# Mutating a nanobody against thioredoxin domain-containing protein 17

The target was thioredoxin domain-containing protein 17 from Digenea.

Target sequence: MCFVHRTMPAEQKFVESIDDLLSTAKAALQKNHHAFVFFSGSTDLKTGDSWCLTCQKAEPVLEDCLKFSKDGDVFMMIEVGTESEWKSPDNKFRTHPVFQLKNIPTVVSLKLTGDDLSVVNRIESTNCHDKAALEKLLNA

Starting nanobody, numbered sequentially along the chain: QLQLVESGGGLVQAGGSMRLSCAASRNIEKYRVGWHRQAPGKQRELVAKISLIFPYYADSVKGRFTISRDNTKNTVYLQMNSLKVEDTAVYYCAAFDYSIGETYWGQGTQVTVSS

Folding the sequences together gives this model.
């Protein structure tokens, strides 16, 4: 078990829009730090759980692995919508030119080349439960 | 099985503050923890949770409520500030066990906000 509060190098943020995600990522990358994003199915307020069980199972593994990130890094979480919104081929995360999500959960690392963001590494679905894969991604 | 016991509820005037506590019968480090509430005549709804280490808040309480936990005391807290009459509800502590996909609930504690 890993507690990522004050012992965790990466700053952790829940972001509510893609614009906030992109600006937060650019700020860290411009300072030569790393930026990571966890895409998850949205929380159902009646249950308090993400509708996405595989996303739910990724959460504790990510929490344990954030200890491998470094001071100045940023790790963001963003919700991609309800199950019906995610199933739509027009979901803005599926169609986004940088992310082009095919599955959730998804964890990515980003890089900045000039003013352009791109995905460097991508881990999807049940692979987001694999500590070794997550460690490799977060220990950039 | 994990048992959760809420405390700290009661009567408070609008604009006041109150802190709820939730004592767990064993270590809760591996659980997603949260608070839900059920107002009279309404369905139970999420108020706040800690997902990973990120706090999450319903829009109706953002900026007024703060969730926290102290794993050394097996306790979850909800600090409620700037209380409104609309916050009147029974508040339930919840802990989700990721390994089996089950949620444990407390018995609830009544919070009544008077004008």
């Amino acid at each position: 078990m890993c507690f990522v509060h004050r012992t965790m190098p990466a700053e952790q943020k829940f972001v509510e829009s893609i614009d906030d995600l992109l600006s937060t990522a650019k700020a860290a990358l411009q300072k030569n730090h790393h930026a990571f994003v966890f895409f998850s199915g949205s929380t159902d307020l009646k249950t308090g759980d993400s509708w996405c069980l595989t996303c739910q199972k990724a959460e504790p593994v990510l929490e344990d692995c954030l200890k491998f990130s470094k001071d100045g890094d940023v790790f963001m979480m963003i919700e991609v919508g309800t199950e019906s919104e995610w199933k739509s081929p027009d979901n803005k995360f599926r169609t986004h030119p940088v992310f082009q999500l095919k599955n959730i959960p998804t964890v990515v690392s980003l890089k900045l080349t000039g003013d352009d963001l791109s995905v460097v590494n991508r881990i999807e679905s049940t692979n987001c439960h694999d500590k070794a894969a997550l460690e490799k991604l977060l220990n950039a | 099985q994990l048992q959760l016991v809420e405390s700290g509820g009661g009567l408070v005037q609008a604009g006041g503050s109150m802190r709820l506590s939730c004592a767990a019968s064993r270590n809760i480090e591996k659980y997603r923890v949260g608070w839900h509430r059920q107002a009279p005549g309404k369905q139970r709804e999420l108020v706040a949770k800690i997902s990973l280490i990120f706090p999450y808040y319903a829009d109706s309480v953002k900026g007024r409520f703060t969730i926290s936990r102290d794993n050394t005391k097996n306790t979850v807290y909800l600090q409620m500030n700037s209380l409104k009459v609309e916050d009147t509800a029974v508040y339930y502590c919840a802990a989700f066990d990721y390994s089996i996909g089950e949620t444990y609930w407390g018995q609830g504690t009544q919070v009544t906000v008077s004008s």

All structures and binding effects described here were computed, and none was measured.

## Histidine in place of Arg32, tyrosine of Ser51, arginine of Leu52 and tryptophan of Ile53

This candidate ranked worse than the starting nanobody. Arg32 in CDR1 had formed a salt bridge with target Asp49, while the CDR2 residues had met target Gln12, Glu59 and Glu63. No reliable binding geometry emerged, so the cause remained unclear.

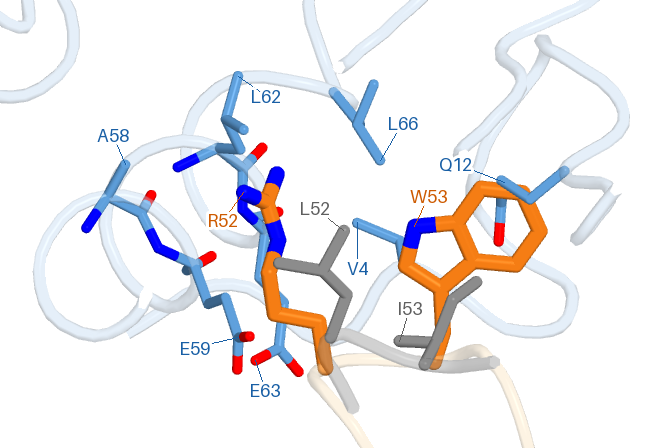
Arginine and tryptophan (orange) in place of Leu52 and Ile53 (gray), overlaid on the earlier pose near target Gln12, Glu59 and Glu63 (blue). Here and below, any dashes link polar atoms that lie close in one sampled model; the text goes by what most predictions agree on, which may be fewer bonds.

## Alanine in place of Val33 and arginine in place of Phe96

The pair brought a large predicted gain and became the current lead. In CDR3, Phe96 had rested against target Asp49 and Gln56; arginine formed a salt bridge with the first and a hydrogen bond with the second. A positive charge plausibly suited this polar, acidic patch. Position 33 made no lasting contact either way, although an indirect contribution remained possible.

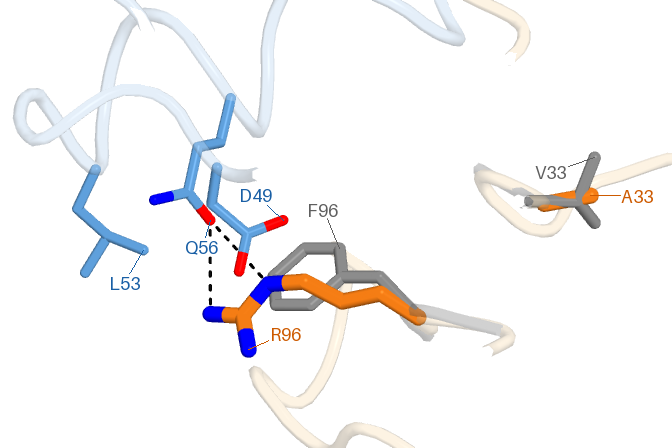
Arginine and alanine in place of Phe96 and Val33, with target Asp49 and Gln56.

## Isoleucine in place of Leu52, phenylalanine of Tyr56 and Arg96, and alanine of Ile100

Predicted affinity was much lower than for the current lead. Phe56 added packing against target Leu45 and Glu79, but Phe96 only grazed target Asp49 and Gln56. Losing the arginine's bonds probably outweighed the extra packing.

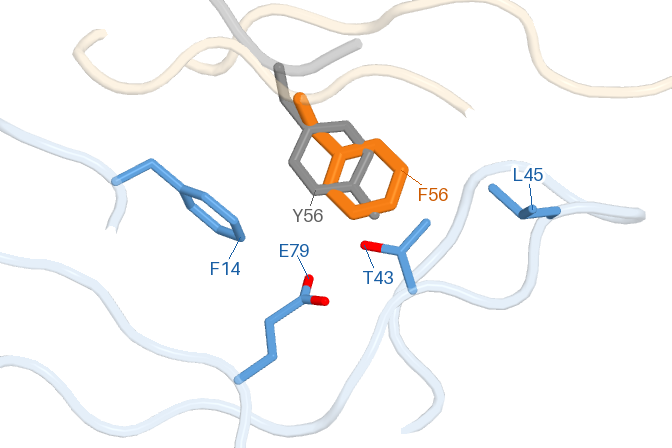
Phenylalanine in place of Tyr56, with target Phe14, Leu45 and Glu79.

## Valine in place of Arg96

This mutation alone caused a large predicted loss, and the nanobody could not be placed reliably. Short, nonpolar valine could supply neither of arginine's bonds to target Asp49 and Gln56.

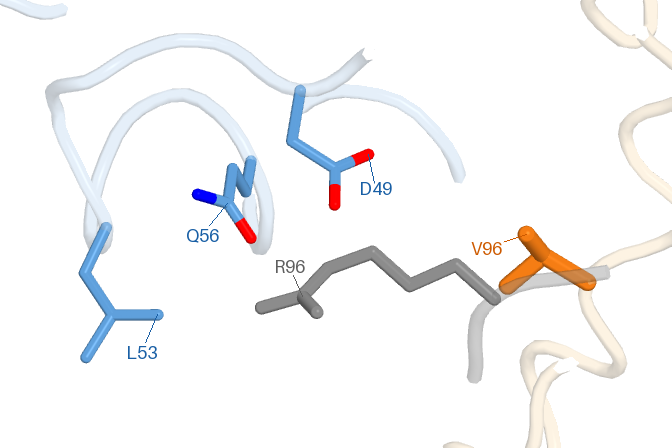
Valine in place of Arg96, with target Asp49 and Gln56.

## Leucine in place of Arg32, lysine of Pro55, phenylalanine of Arg96 and arginine of Tyr98

The candidate ranked far worse and gave no dependable complex. It removed both salt bridges to target Asp49, along with the ring that had lain against target Gln56, Glu59 and Pro60. Any of these losses could have mattered.

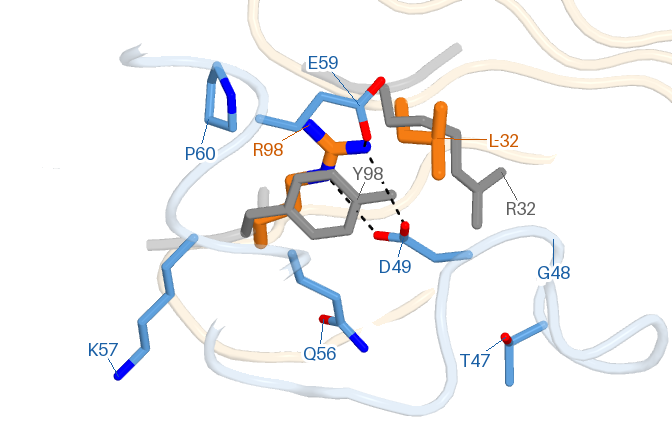
Arginine and leucine in place of Tyr98 and Arg32, with target Asp49, Gln56 and Pro60.

## Tyrosine in place of Arg32, serine of Lys49, methionine of Leu52 and histidine of Phe54

These mutations were expected to reduce affinity sharply. Arg32 had paired with target Asp49, Lys49 had hydrogen-bonded to target Thr43, and Phe54 had covered the target's hydrophobic Phe14 and Met77. The new arrangement was too uncertain to show what replaced them.

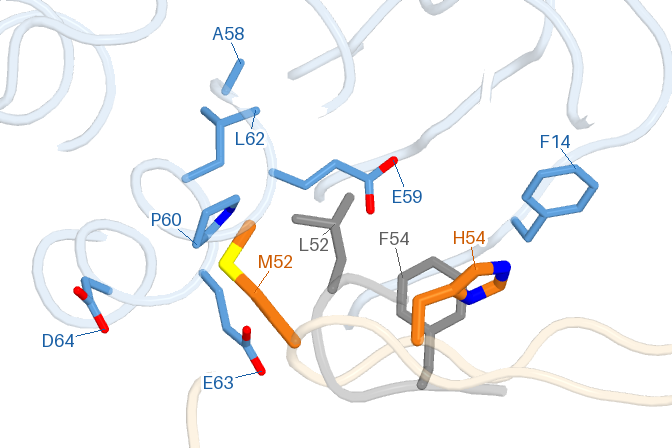
Histidine and methionine in place of Phe54 and Leu52, overlaid on the earlier pose near target Phe14 and Glu63.

## Leucine in place of Ile53

The modelled interface improved, and this candidate became the current lead. Isoleucine had touched target Gln12 and Glu63, whereas leucine kept only Glu63, and nanobody Tyr98 gained packing against target Asp49. Different branching may have helped CDR2 settle, but the contacts did not clearly explain the gain.

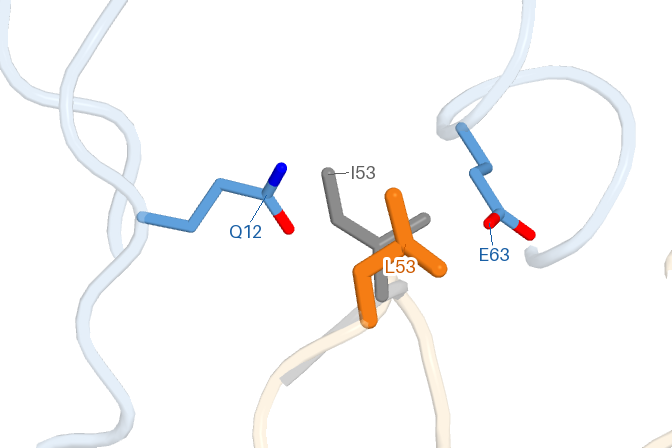
Leucine in place of Ile53, with target Gln12 and Glu63.

## Asparagine in place of Ser51 and arginine in place of Leu52

Predicted affinity was essentially unchanged, and neither mutation was kept. Asn51 hydrogen-bonded to target Glu63 as well as Glu59, and Arg52 added salt bridges to target Glu63 and Asp64. However, nanobody Tyr98 lost its hold on target Asp49, perhaps cancelling the benefit.

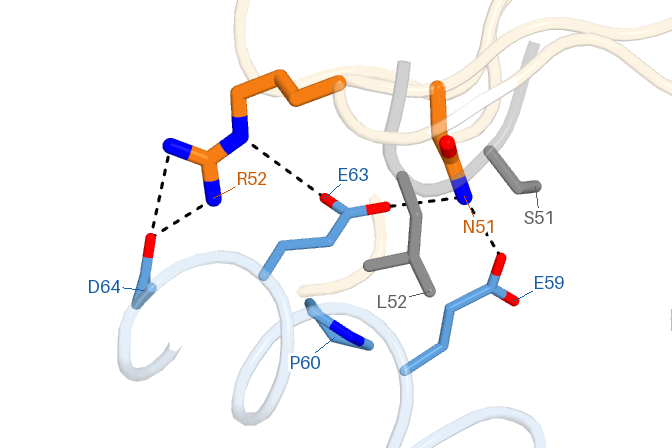
Arginine and asparagine in place of Leu52 and Ser51, near target Glu59, Glu63 and Asp64, with the old binder overlaid on the new pose.

## Isoleucine in place of Ser51 and tyrosine in place of Arg96

A large predicted loss followed, with no trustworthy placement. Isoleucine could not reproduce serine's hydrogen bond to target Glu59, and tyrosine lacked the charge to pair with target Asp49.

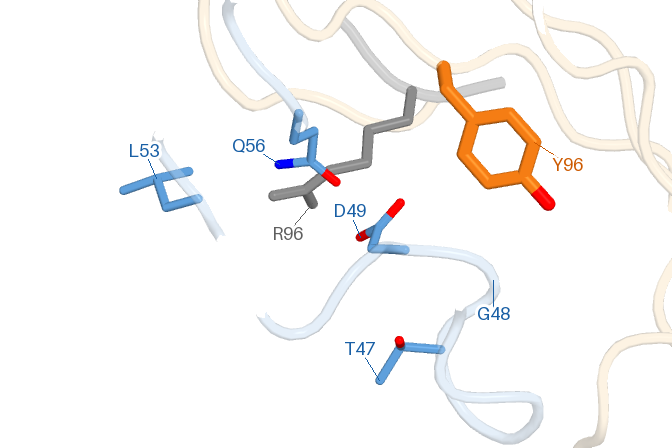
Tyrosine in place of Arg96, with target Asp49 and Gln56.

## Threonine in place of Tyr98

The modelled interface deteriorated greatly with this CDR3 mutation. Tyrosine had hydrogen-bonded to target Asp49 and spread across target Gln56, Glu59 and Pro60, while threonine reached only Pro60. A hydroxyl was apparently insufficient without the ring's length and surface.

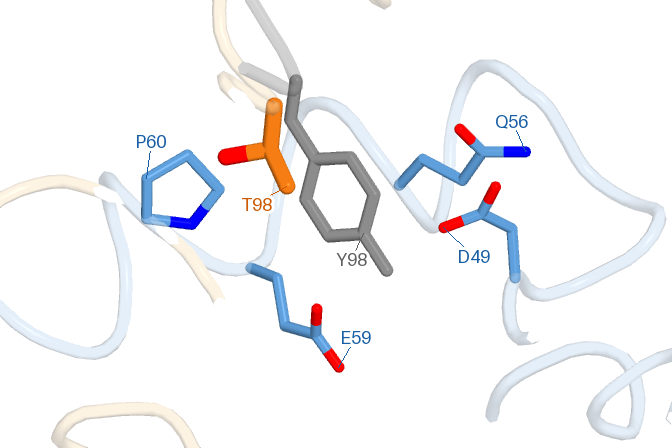
Threonine in place of Tyr98, with target Asp49, Gln56, Glu59 and Pro60.

## Histidine in place of Arg96

This candidate ranked far worse. Histidine merely brushed target Asp49 and Gln56, where arginine had bonded to both. Being shorter and mostly uncharged at neutral pH probably made it a poor substitute.

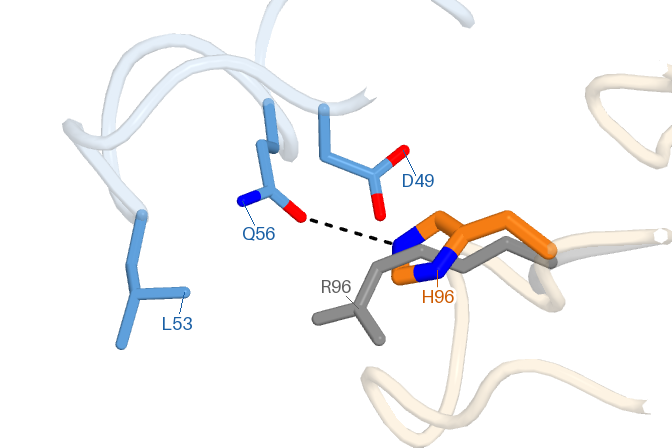
Histidine in place of Arg96, with target Asp49 and Gln56.

## Lysine in place of Ser51, histidine of Phe54 and Tyr56, and tyrosine of Thr103

Together these gave much lower predicted affinity. Position 51 exchanged target Glu59 for Thr43 and Glu79, and both histidines packed less widely than their predecessors. Although Tyr103 bonded to target Asp49, the nanobody shifted, and its framework Leu46 lost a backbone hydrogen bond to target Leu45.

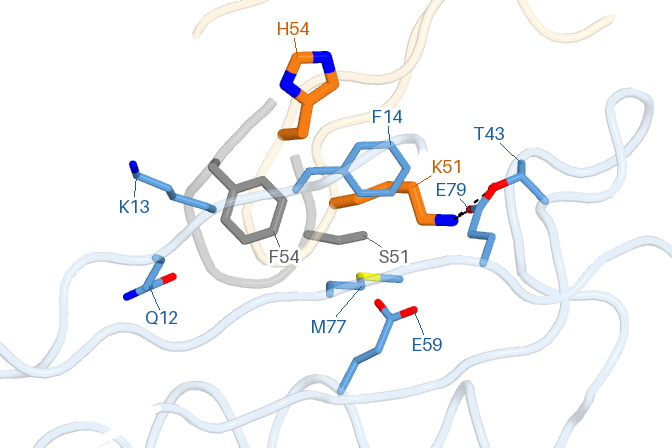
Histidine and lysine in place of Phe54 and Ser51, with target Phe14, Glu59 and Glu79.

## Arginine in place of Lys30, valine of Ala33, aspartate of Ser51 and isoleucine of Tyr56

The result was a large predicted loss. Asp51 put a negative charge beside target Glu59, formerly serine's partner, so repulsion probably contributed. Position 56 also lost contact with target Thr43, as did nanobody Tyr98 with target Asp49.

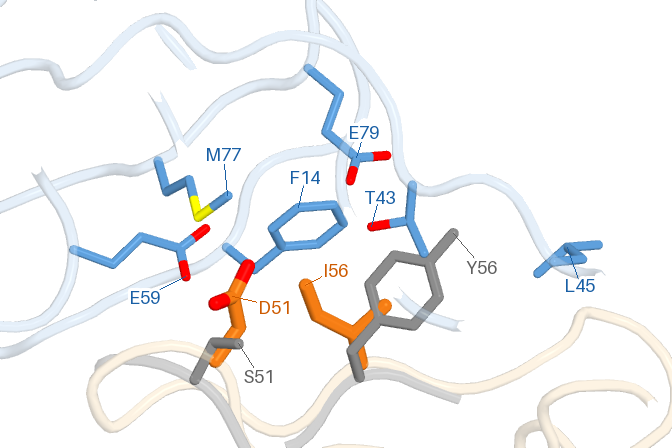
Isoleucine and aspartate in place of Tyr56 and Ser51, with target Phe14, Thr43 and Glu59.

## Arginine in place of Lys30

Alone, this mutation ranked about level with the current lead and was not kept. Arginine turned a glancing contact with target Asp64 into a salt bridge, whose value may have been offset by the cost of displacing water from the charges.

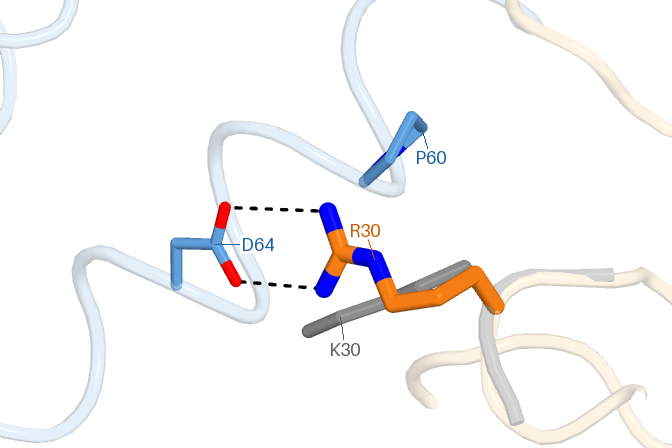
Arginine in place of Lys30, with target Pro60 and Asp64.

## Arginine in place of Ser51, phenylalanine of Leu53, serine of Arg96 and glutamine of Tyr98

The modelled interface deteriorated badly. Phe53 found target Phe75 and Met77, but Ser96 offered target Asp49 only a hydrogen bond, and Gln98 missed that residue altogether. Like lysine earlier, Arg51 paired with target Glu79 while the framework's bond to target Leu45 disappeared.

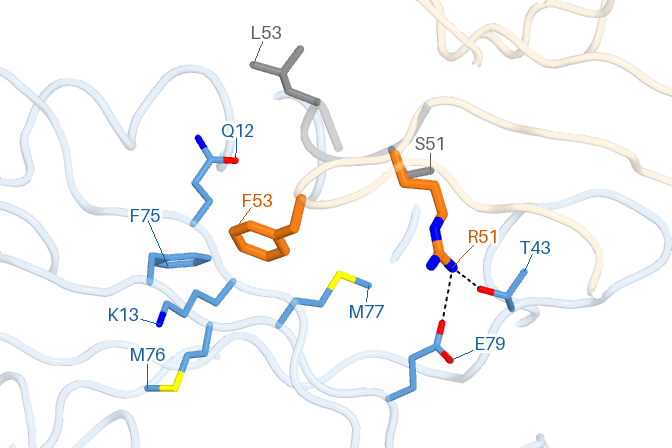
Phenylalanine and arginine in place of Leu53 and Ser51, near target Phe75, Met77 and Glu79, with the old binder overlaid on the new pose.

## Tyrosine in place of Arg96

Even with Ser51 intact, tyrosine was expected to reduce affinity greatly. No convincing complex emerged, suggesting that a neutral ring could not replace arginine's bonds to target Asp49 and Gln56.

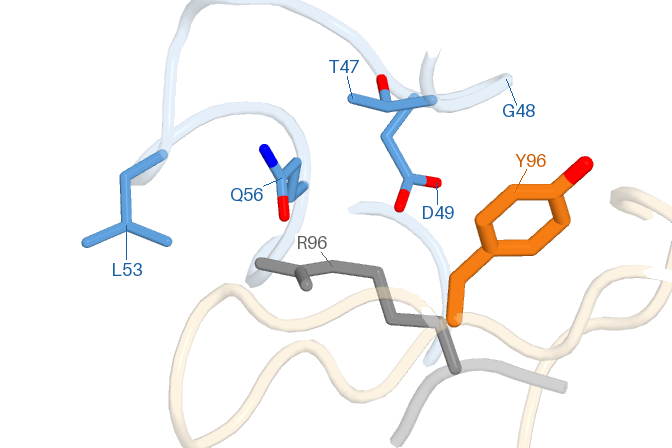
Tyrosine in place of Arg96, with target Gly48, Asp49 and Gln56.

## Isoleucine in place of Tyr31, valine of Ala33, asparagine of Arg96 and glycine of Ser99

Predicted affinity was far lower. The Gly99 backbone gained a hydrogen bond to target Gln56, but Asn96 scarcely reached target Asp49, and nanobody Tyr98 let go of it too. Positions 31 and 33 made no stable contacts, leaving the missing arginine the likeliest cause.

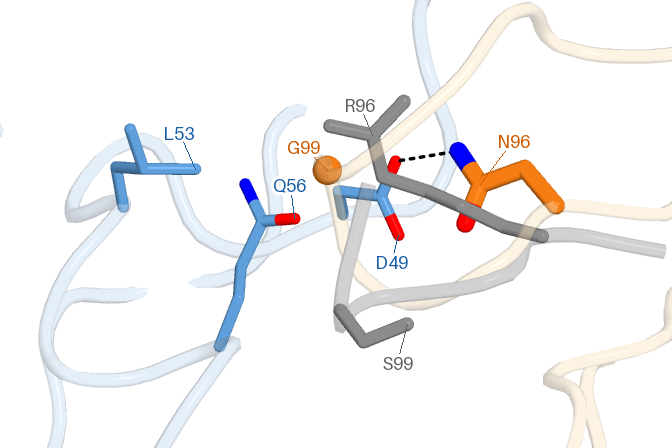
Asparagine and glycine in place of Arg96 and Ser99, with target Asp49 and Gln56.

## Arginine in place of Lys30, tyrosine of Phe54, isoleucine of Pro55 and leucine of Tyr56

This combination gave a large predicted gain and became the current lead. Tyr54 gave up target Gln12 and Lys13 but stayed against Phe14 and Met77 and added a hydrogen bond to Glu79. Leu56 retained target Phe14 while losing Thr43, and Ile55 lightly touched Phe14. Arg30 formed salt bridges with target Glu63 and Asp64.

Because Arg30 alone had changed little, the CDR2 mutations probably mattered. Removing the rigid proline may have let the loop adjust, consistent with a new backbone hydrogen bond from nanobody Leu52 to target Glu59, but the individual contributions could not be separated.

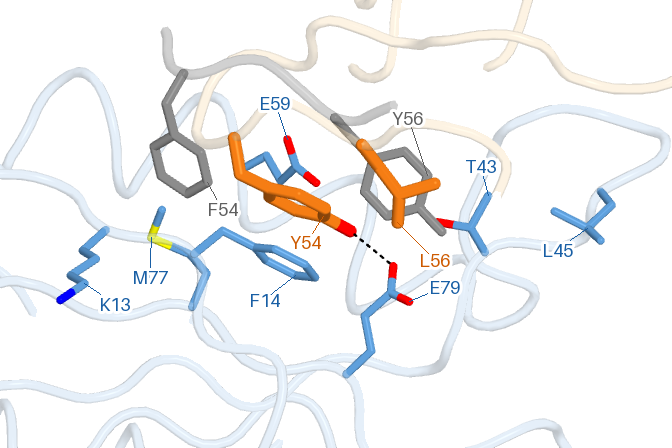
Tyrosine and leucine in place of Phe54 and Tyr56, with target Phe14, Met77 and Glu79.

## What the predictions favored

That candidate was the best overall and ranked far better than the start, carrying Arg30, Ala33, Leu53, Tyr54, Ile55, Leu56 and Arg96.

Final sequence: QLQLVESGGGLVQAGGSMRLSCAASRNIERYRAGWHRQAPGKQRELVAKISLLYILYADSVKGRFTISRDNTKNTVYLQMNSLKVEDTAVYYCAARDYSIGETYWGQGTQVTVSS

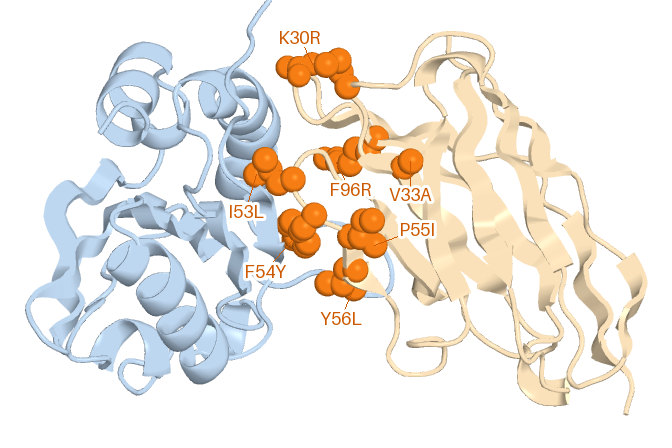
The final complex, with the target pale blue, the nanobody pale orange and mutated side chains as orange spheres.

The predictions most clearly favored arginine at nanobody position 96, reaching target Asp49 and Gln56, and tyrosine at 98, spanning from Asp49 to the neighboring helix. Leucine was preferred to isoleucine at 53, where it finally lay among target Phe38, Leu62 and Met77. With support only from combined mutations, they also favored Arg32 beside target Asp49, a small neutral hydrogen-bonding residue at 51, and tyrosine at 54 followed by hydrophobic side chains near target Phe14.

The changes to avoid were replacing Arg96, shrinking Tyr98 and, less certainly, putting a charge at 51 or disturbing the framework's backbone bond to target Leu45. Extra salt bridges to target Glu63 or Asp64 were not enough by themselves for a predicted gain.